# Nanobody recognition of a DUF4398 domain-containing protein

The surface covered by this nanobody (VHH) is a largely helical face of a DUF4398 domain-containing protein from a Betaproteobacteria bacterium, where aromatic and aliphatic side chains lie among charged ones. All structures and binding outcomes described here are computed, not measured.

Target sequence: MAVYRSLASLLVCLVMAGCGTFSSKGEPELGFGIRAFEDGEHVYAARLLQLSLDAGLRGTSNRASAHKYLAFIHCASSRIQQCRDEFKMALEVDSSFDLRDDEAGHPIWGPAFRSVKPKK

Starting nanobody: QVQLVESGGGLVQAGGSLRLSCAASGFHFSGALLYWYRQAPGKEREWVAAINQPIYLTRYADSVKGRFTISRDNAKNTVYLQMNSLKPEDTAVYYCNVLPLDPLGGRESYWGQGTQVTVSA

Here is the predicted structure of the unmutated complex.
């Protein structure tokens, strides 16, 4: 039944893309996931970040942020292709997405991001 | 069987306070995300507050930030919503929602029946 309630909520949002009158979805899970990542709880963080996206997280910046942290987690676990795939998703949902200066220098996810970032 | 029962709703004047309770059975709070949602007449259900049991972190919708507080009592298997400085716009049916985060990746969530909150001008 919970799956149906979640699907029903998504169905309502799909019919009215960008639903201007409903509250944010997935936002608390994004915040929880980022905090879990900062605390080093990478498996838990990945579950929360994915949950935020599955809940219908709105806003291109928020969606790109979820994909960014999923990429960080994959890269930190030596899953480089999955890391690159998540960065591609971040760029697909937000074409202006870029790593912050304090993120771009990381020895693993920095090069992974540059390998998928469009030139110029 | 997971059951959620909300209580504490009622009629209150603007500026007043209410505390909602959601008593749960049939699952472990320690692995769960706990939420309050509300639905006003003619509007879609909206998220109000959330608490992450494992890391004890809370988050709130902008419309209630600073006025509402989510908390829990693990011994009573109960989550609370303290609502202060109530406004007529807070009039809604309030629902408790629990998402157990099963280590195997389960995504089933459970809803209570709701409790009516009415704030008179």
């Amino acid at each position: 039944m919970a799956v149906y309630r979640s699907l029903a909520s998504l169905l309502v949002c799909l019919v009215m893309a960008g639903c201007g009158t409903f509250s944010s979805k997935g936002e608390p899970e994004l915040g929880f996931g980022i905090r879990a990542f900062e605390d080093g709880e990478h498996v838990y963080a990945a579950r929360l970040l994915q949950l935020s996206l599955d809940a219908g997280l709105r806003g291109t910046s928020n969606r790109a942020s979820a994909h960014k942290y999923l990429a960080f987690i994959h890269c930190a676990s030596s899953r480089i292709q999955q890391c690159r795939d998540e960065f591609k998703m971040a760029l697909e949902v937000d074409s202006s997405f870029d790593l912050r200066d304090d993120e771009a220098g990381h020895p693993i996810w920095g090069p992974a991001f540059r390998s998928v970032k469009p030139k110029k | 069987q997971v059951q959620l029962v909300e209580s504490g709703g009622g009629l209150v004047q603007a500026g007043g306070s209410l505390r909602l309770s959601c008593a749960a059975s049939g699952f472990h709070f320690s692995g769960a995300l706990l939420y309050w949602y509300r639905q006003a007449p003619g509007k879609e259900r909206e998220w109000v507050a959330a608490i992450n049991q494992p890391i004890y972190l809370t988050r709130y919708a902008d419309s209630v930030k600073g006025r509402f507080t989510i908390s829990r009592d693990n011994a009573k298997n109960t989550v609370y919503l303290q609502m202060n400085s109530l406004k007529p716009e807070d009039t809604a049916v309030y629902y408790c929602n629990v998402l157990p985060l099963d280590p195997l990746g389960g995504r089933e969530s459970y809803w209570g029946q709701g409790t009516q909150v009415t704030v008179s001008a």

Numbering runs sequentially along each chain and follows no antibody scheme. In the starting model, the binder's Leu33, Ala50, Asn52, Leu57 and Arg59 surround target Phe32, while its Tyr35 hydrogen-bonds to target Glu29. Substitutions are always in the binder. Each variant is built on the current lead, the best design so far, and its substitutions are kept only if it takes over that role.

## 1. Positions 99 and 109

Once Leu99 to Val and Ser109 to Val are introduced in CDR3, the nanobody is predicted to become a weaker binder. Leu99 rests against target Leu51, whereas Ser109 has no regular partner. The variant cannot be placed reliably on the target, but the shorter valine may fail to reach Leu51.

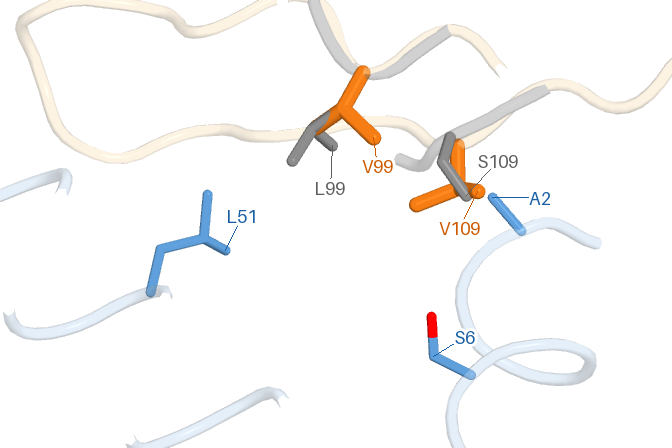
Leu99 to Val and Ser109 to Val are overlaid on the earlier pose near target Ala2, Ser6 and Leu51, with old side chains gray, new ones orange and target residues blue. Here and below, any dashes link polar atoms that lie close in one sampled model; the description keeps to bonds found in a majority of the models.

## 2. Positions 50 and 107

The computed effect of Ala50 to Arg with Arg107 to Glu is unfavorable for binding. Ala50 in CDR2 fits against target Pro28 and Phe32, and Arg107 in CDR3 forms a salt bridge with target Asp54. No dependable pose emerges. Crowding at position 50 and repulsion between Glu107 and Asp54 are both plausible causes.

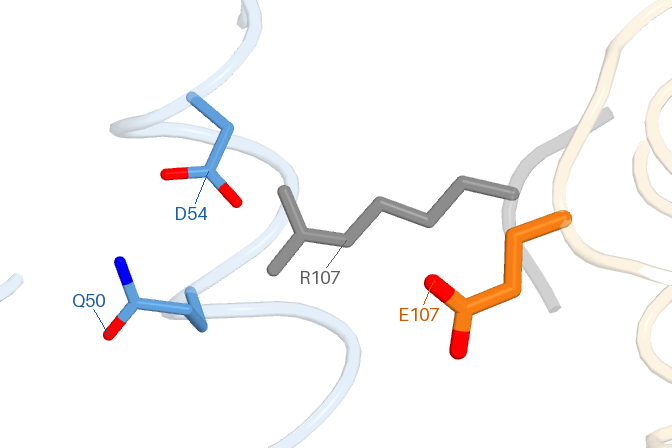
Arg107 to Glu is overlaid on the earlier pose beside target Gln50 and Asp54.

## 3. Positions 59 and 110

Relative to the current lead, Arg59 to Trp with Tyr110 to Thr seems to disfavor complex formation in the model. Arg59 in CDR2 lies along target Pro28, Gly31 and Phe32, while Tyr110 in CDR3 makes no consistent contact. The variant's placement is uncertain. A rigid indole may fit this patch less well than a flexible arginine, though losing Tyr110 could also matter.

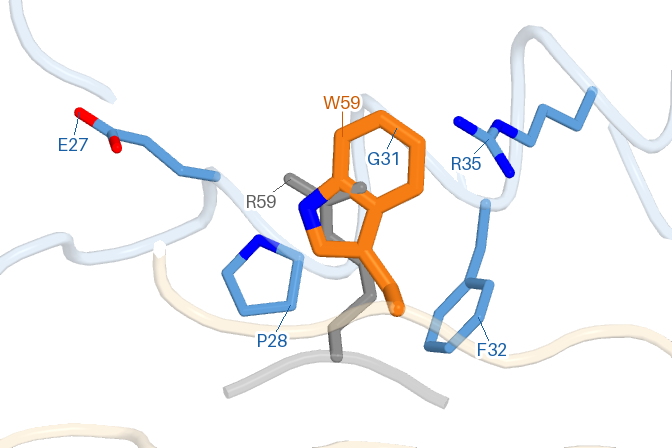
Arg59 to Trp is shown with target Glu27, Pro28, Gly31, Phe32 and Arg35.

## 4. Positions 55 and 57

With Ile55 to Leu and Leu57 to Glu in CDR2, the nanobody is expected to bind more tightly. It settles into a different position, where Leu55 grazes target Ala36 and Asp39 in place of the isoleucine's contact with Tyr44. Glu57 retains the contacts with target Phe32 and Arg35. An acid may suit the nearby arginine, although no salt bridge appears here and neither substitution can take sole credit. This variant becomes the current lead.

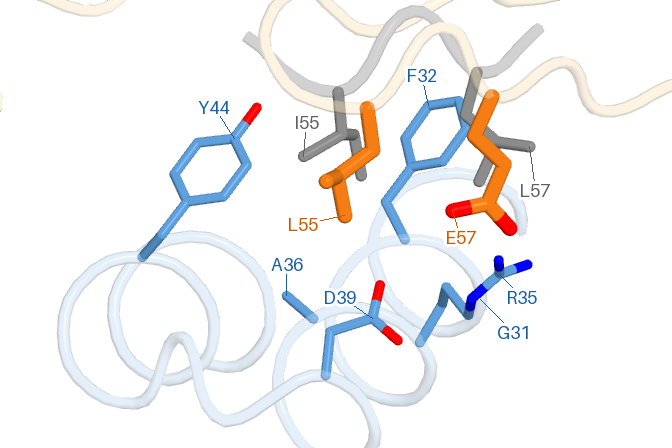
Ile55 to Leu and Leu57 to Glu are shown with target Gly31, Phe32, Arg35, Ala36, Asp39 and Tyr44.

## 5. Positions 33 and 57

The predicted effect of Leu33 to Tyr with Glu57 to Gly is strongly unfavorable for binding. Leu33 in CDR1 touches target Phe32 and Leu48, and Glu57 covers Phe32 and Arg35. The model finds no convincing arrangement for the variant. Tyrosine may be too bulky for its site, while glycine removes a contacting side chain altogether.

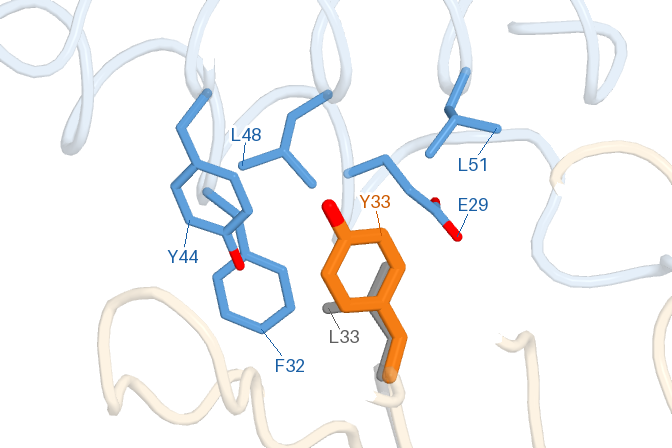
Leu33 to Tyr is overlaid on the earlier pose among target Glu29, Phe32, Tyr44, Leu48 and Leu51.

## 6. Positions 59 and 101

Compared with the current lead, Arg59 to Lys with Leu101 to Val is predicted to disfavor the complex. Arg59 now also hydrogen-bonds to the backbone of target Gly31, and Leu101 in CDR3 meets target Tyr44. With no reliable pose, the explanation is tentative: lysine keeps the charge but lacks the flat guanidinium group, and valine has less reach.

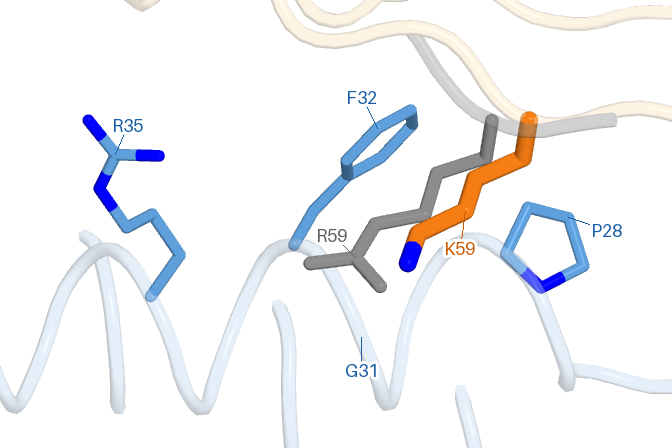
Arg59 to Lys is shown with target Pro28, Gly31, Phe32 and Arg35.

## 7. Positions 50 and 107

Once Ala50 to Phe and Arg107 to Lys are introduced, the modelled binding becomes much weaker. In the lead, Ala50 adjoins target Pro28 and Phe32, and Arg107 touches target Leu51 while pairing with Asp54. The variant's orientation is unresolved. Both large replacements at position 50 fare poorly, suggesting limited room, but each comes with the loss of Arg107.

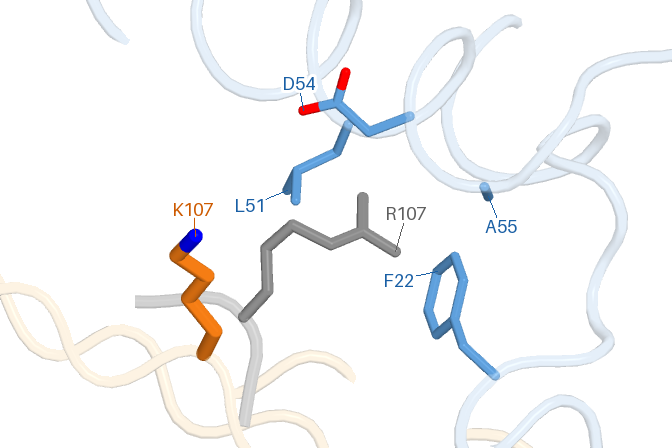
Arg107 to Lys is overlaid on the earlier pose near target Phe22, Leu51, Asp54 and Ala55.

## 8. Positions 33 and 101

Leu33 to Asn with Leu101 to Asp has an unfavorable predicted effect on binding. The two leucines supply nonpolar contacts, the first to target Phe32 and Leu48 and the second to Tyr44. No trustworthy complex results. Polar groups are costly to bury without hydrogen-bond partners, which may explain the decline.

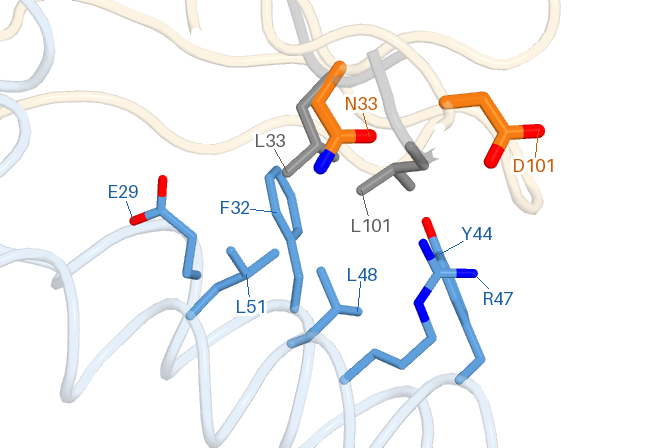
Leu33 to Asn and Leu101 to Asp are overlaid on the earlier pose with target Glu29, Phe32, Tyr44, Arg47, Leu48 and Leu51.

## 9. Positions 97 and 99

Relative to the current lead, Asn97 to Pro with Leu99 to Tyr seems to strongly disfavor the computed complex. Leu99 contacts target Phe22 and Leu51, while Asn97 has no persistent partner. The variant cannot be positioned with confidence. Proline may distort the strand entering CDR3, and the poor showing of both valine and tyrosine hints that position 99 needs leucine's shape.

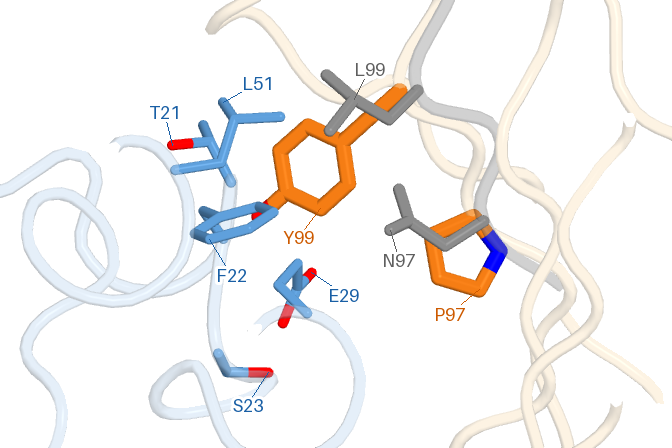
Asn97 to Pro and Leu99 to Tyr are overlaid on the earlier pose with target Thr21, Phe22, Ser23, Glu29 and Leu51.

## 10. Positions 52 and 54

When Asn52 to Asp and Pro54 to Val enter CDR2, the nanobody is predicted to become a tighter binder. In the lead, Asn52 touches only target Phe32. Asp52 also meets Tyr44 and hydrogen-bonds to it, as befits a carboxylate near a phenolic hydroxyl. Val54 keeps the proline's contact with Tyr44. Nearby, Leu55 gains Phe32 and Glu57 forms a salt bridge with target Arg35, so the benefit may be spread across the loop. This variant is the new lead.

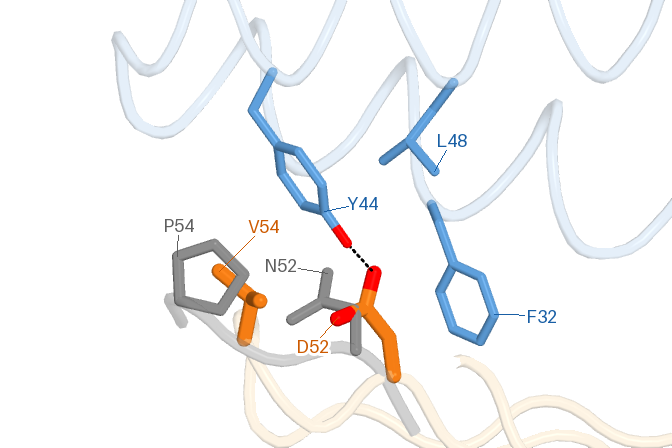
Asn52 to Asp and Pro54 to Val are shown with target Phe32, Tyr44 and Leu48.

## 11. Positions 55 and 57

The computed effect of Leu55 to Ile with Glu57 to Pro on binding is strongly unfavorable. Leu55 engages target Phe32, Arg35, Ala36 and Tyr44, but Ile55 holds none of them. Pro57 still touches Arg35, without the salt bridge or the Phe32 contact. The binder moves, and its framework trades contacts around target Ser23 and Ser24. Isoleucine does touch Tyr44 in the starting design, so its detachment here may partly reflect proline reshaping the loop.

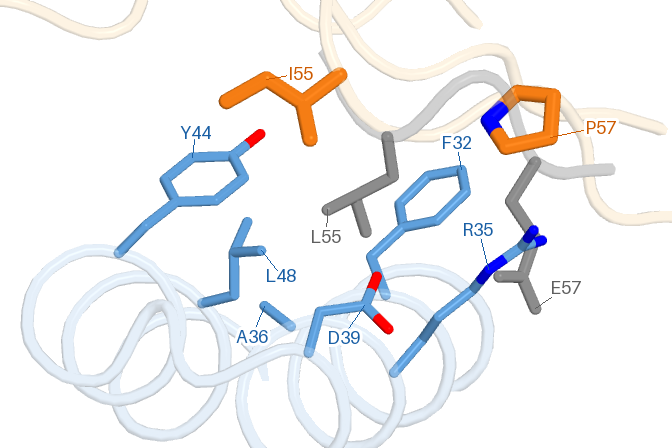
Leu55 to Ile and Glu57 to Pro are shown with target Phe32, Arg35, Ala36, Asp39, Tyr44 and Leu48.

## 12. Positions 52 and 109

Against the current lead, Asp52 to Ser with Ser109 to Thr is predicted to disfavor complex formation. Ser52 stays beside target Phe32 but loses both the contact and the hydrogen bond with Tyr44, perhaps because it is too short. Position 109 remains unengaged. As the binder repositions, Val54 leaves Tyr44 and Leu55 leaves Phe32 and Ala36. New CDR3 contacts with target Arg47 and Leu48 apparently do not compensate.

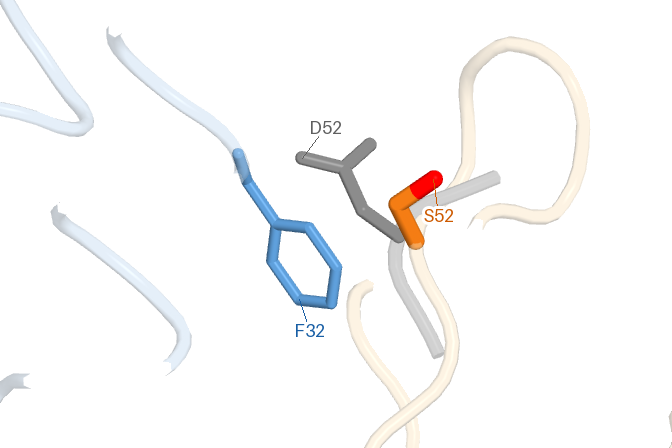
Asp52 to Ser is shown beside target Phe32, with the old binder superposed on the new pose.

## 13. Positions 101 and 104

Once Leu101 to Phe and Leu104 to Ser are introduced in CDR3, the nanobody is expected to bind more tightly. The local contacts do not explain this: Phe101 only brushes target Tyr44, against which the leucine rested, and neither residue at 104 engages the target.

The binder does realign. Its framework Tyr37 exchanges target Ser23 and Ser24 for Phe22, while its Glu44 gains target Thr21 and a hydrogen bond to the Ser23 backbone. Its Ala50 loses target Pro28. The benefit may therefore be indirect. This variant becomes the current lead.

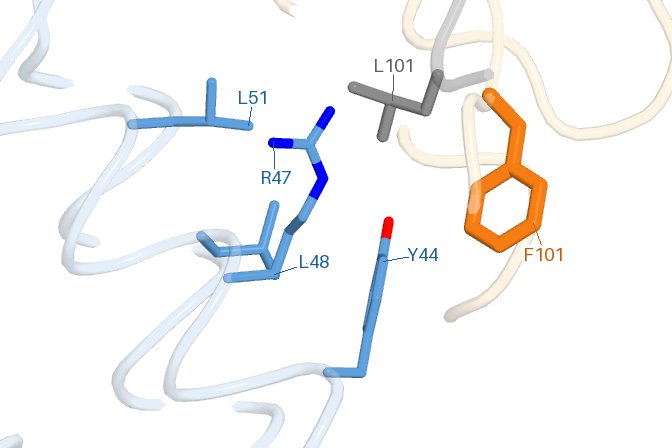
Leu101 to Phe is shown with target Tyr44, Arg47, Leu48 and Leu51.

## 14. Positions 31 and 53

The modelled effect of Gly31 to Pro in CDR1 with Gln53 to Val in CDR2 is unfavorable for binding. Neither position consistently touches the target, before or after. Elsewhere, Leu33 and Phe101 gain target Leu48 and Arg47, respectively, but binder Tyr35 loses target Pro28, and binder Glu44 loses target Phe22 and its hydrogen bond to Ser23. Altered loop conformation is a possible cause.

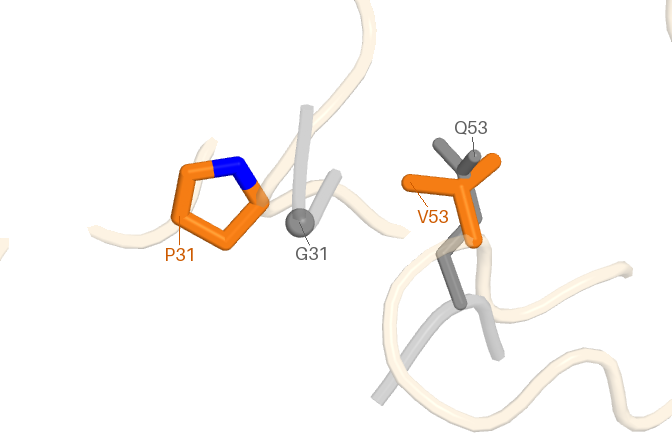
Gly31 to Pro and Gln53 to Val are shown with the old binder superposed on the new pose and no target residue close enough to draw.

## 15. Positions 32 and 103

Relative to the current lead, Ala32 to Asp in CDR1 with Pro103 to Asp in CDR3 seems to leave predicted complex formation essentially unaffected. Neither position has a lasting target contact in either design, which may be why the charges are tolerated. The binder moves, with Tyr37 gaining target Ser23 and Ser24, its Glu44 releasing Thr21 and Phe22, and its Tyr35 leaving Pro28. The lead is unchanged.

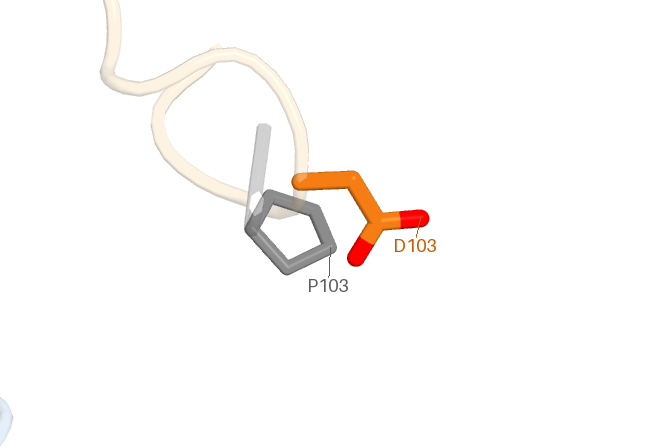
Pro103 to Asp is shown with the old binder superposed on the new pose and no target residue close enough to draw.

## 16. Positions 57 and 102

With Glu57 to Val and Asp102 to Asn, the nanobody is predicted to become a weaker binder. Val57 keeps target Phe32 but gives up Arg35, which Leu55 now touches. Asn102 in CDR3 makes a backbone hydrogen bond with target Arg47, which the aspartate only skims. Framework contacts with target Phe22 and Ser23 are also lost. Each substitution removes an acid near a target arginine, so poorer charge complementarity may contribute.

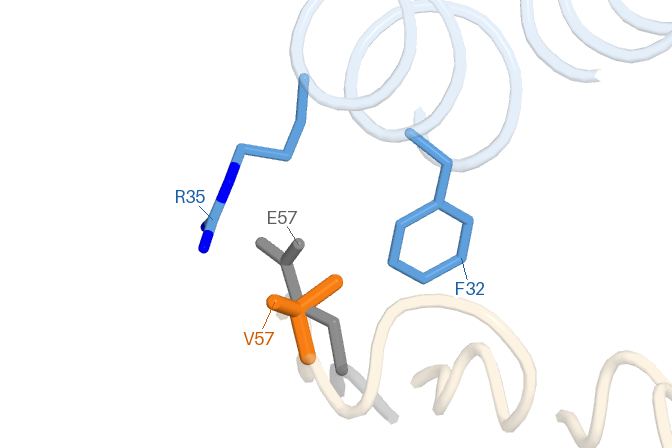
Glu57 to Val is shown with target Phe32 and Arg35.

## 17. Positions 56 and 107

Tyr56 to Asn with Arg107 to Pro has an unfavorable computed effect on binding. Position 56 in CDR2 is unengaged either way. Arg107 lies against target Leu51 and Asp54, and proline reaches neither, which probably removes a support for CDR3. The binder also shifts, losing contacts with target Pro28, Phe22 and Ser23 while gaining others with Ser24 and Arg47.

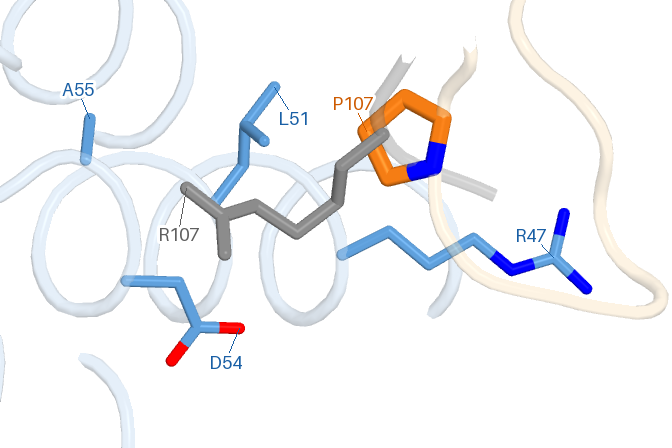
Arg107 to Pro is shown with target Arg47, Leu51, Asp54 and Ala55.

## What the target favors

The best design overall is variant 13, which carries Asn52 to Asp, Pro54 to Val, Ile55 to Leu, Leu57 to Glu, Leu101 to Phe and Leu104 to Ser. It is predicted to bind far better than the starting nanobody, with moderate confidence in the modelled interface.

Final sequence: QVQLVESGGGLVQAGGSLRLSCAASGFHFSGALLYWYRQAPGKEREWVAAIDQVLYETRYADSVKGRFTISRDNAKNTVYLQMNSLKPEDTAVYYCNVLPFDPSGGRESYWGQGTQVTVSA

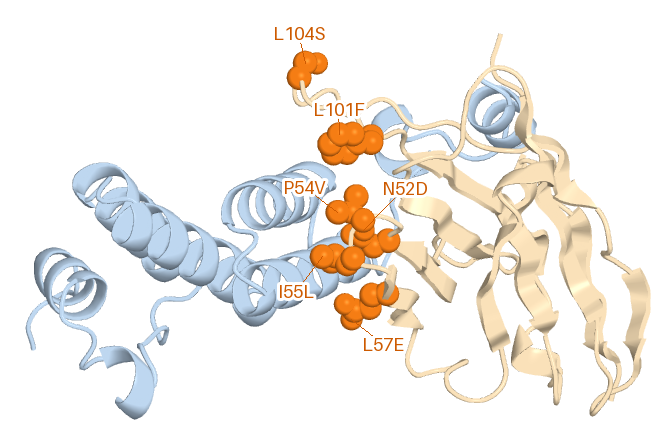
The whole final complex is shown with the target pale blue, the binder pale orange and side chains that differ from the start as orange spheres.

Because substitutions come in pairs, preferences at single positions remain inferences. The predictions favor a close fit around target Phe32 and Tyr44, with leucines at binder positions 33 and 55, a small residue at 50, valine at 54 and arginine at 59. They favor Asp52 as a hydrogen-bond partner for Tyr44, and Glu57 beside target Arg35. Leu99 and Arg107 cover target Leu51, and Arg107 also reaches Asp54, although neither it nor Glu57 forms a salt bridge in the final model.

Binder residues that are never varied complete the interface. Tyr35 hydrogen-bonds to target Glu29, while framework Tyr37, Glu44, Arg45, Trp47 and Trp111 hold the target loop from Thr21 to Ser24. That glutamate also pairs with target Arg58.

The predictions argue against bulk at binder positions 33, 50 and 99, polar replacements for Leu33, shortening Asp52, and replacing Glu57, Arg59 or Arg107. Proline at 31, 57, 97 or 107 appears only in variants expected to bind more weakly, so even positions outside the interface call for care with backbone shape.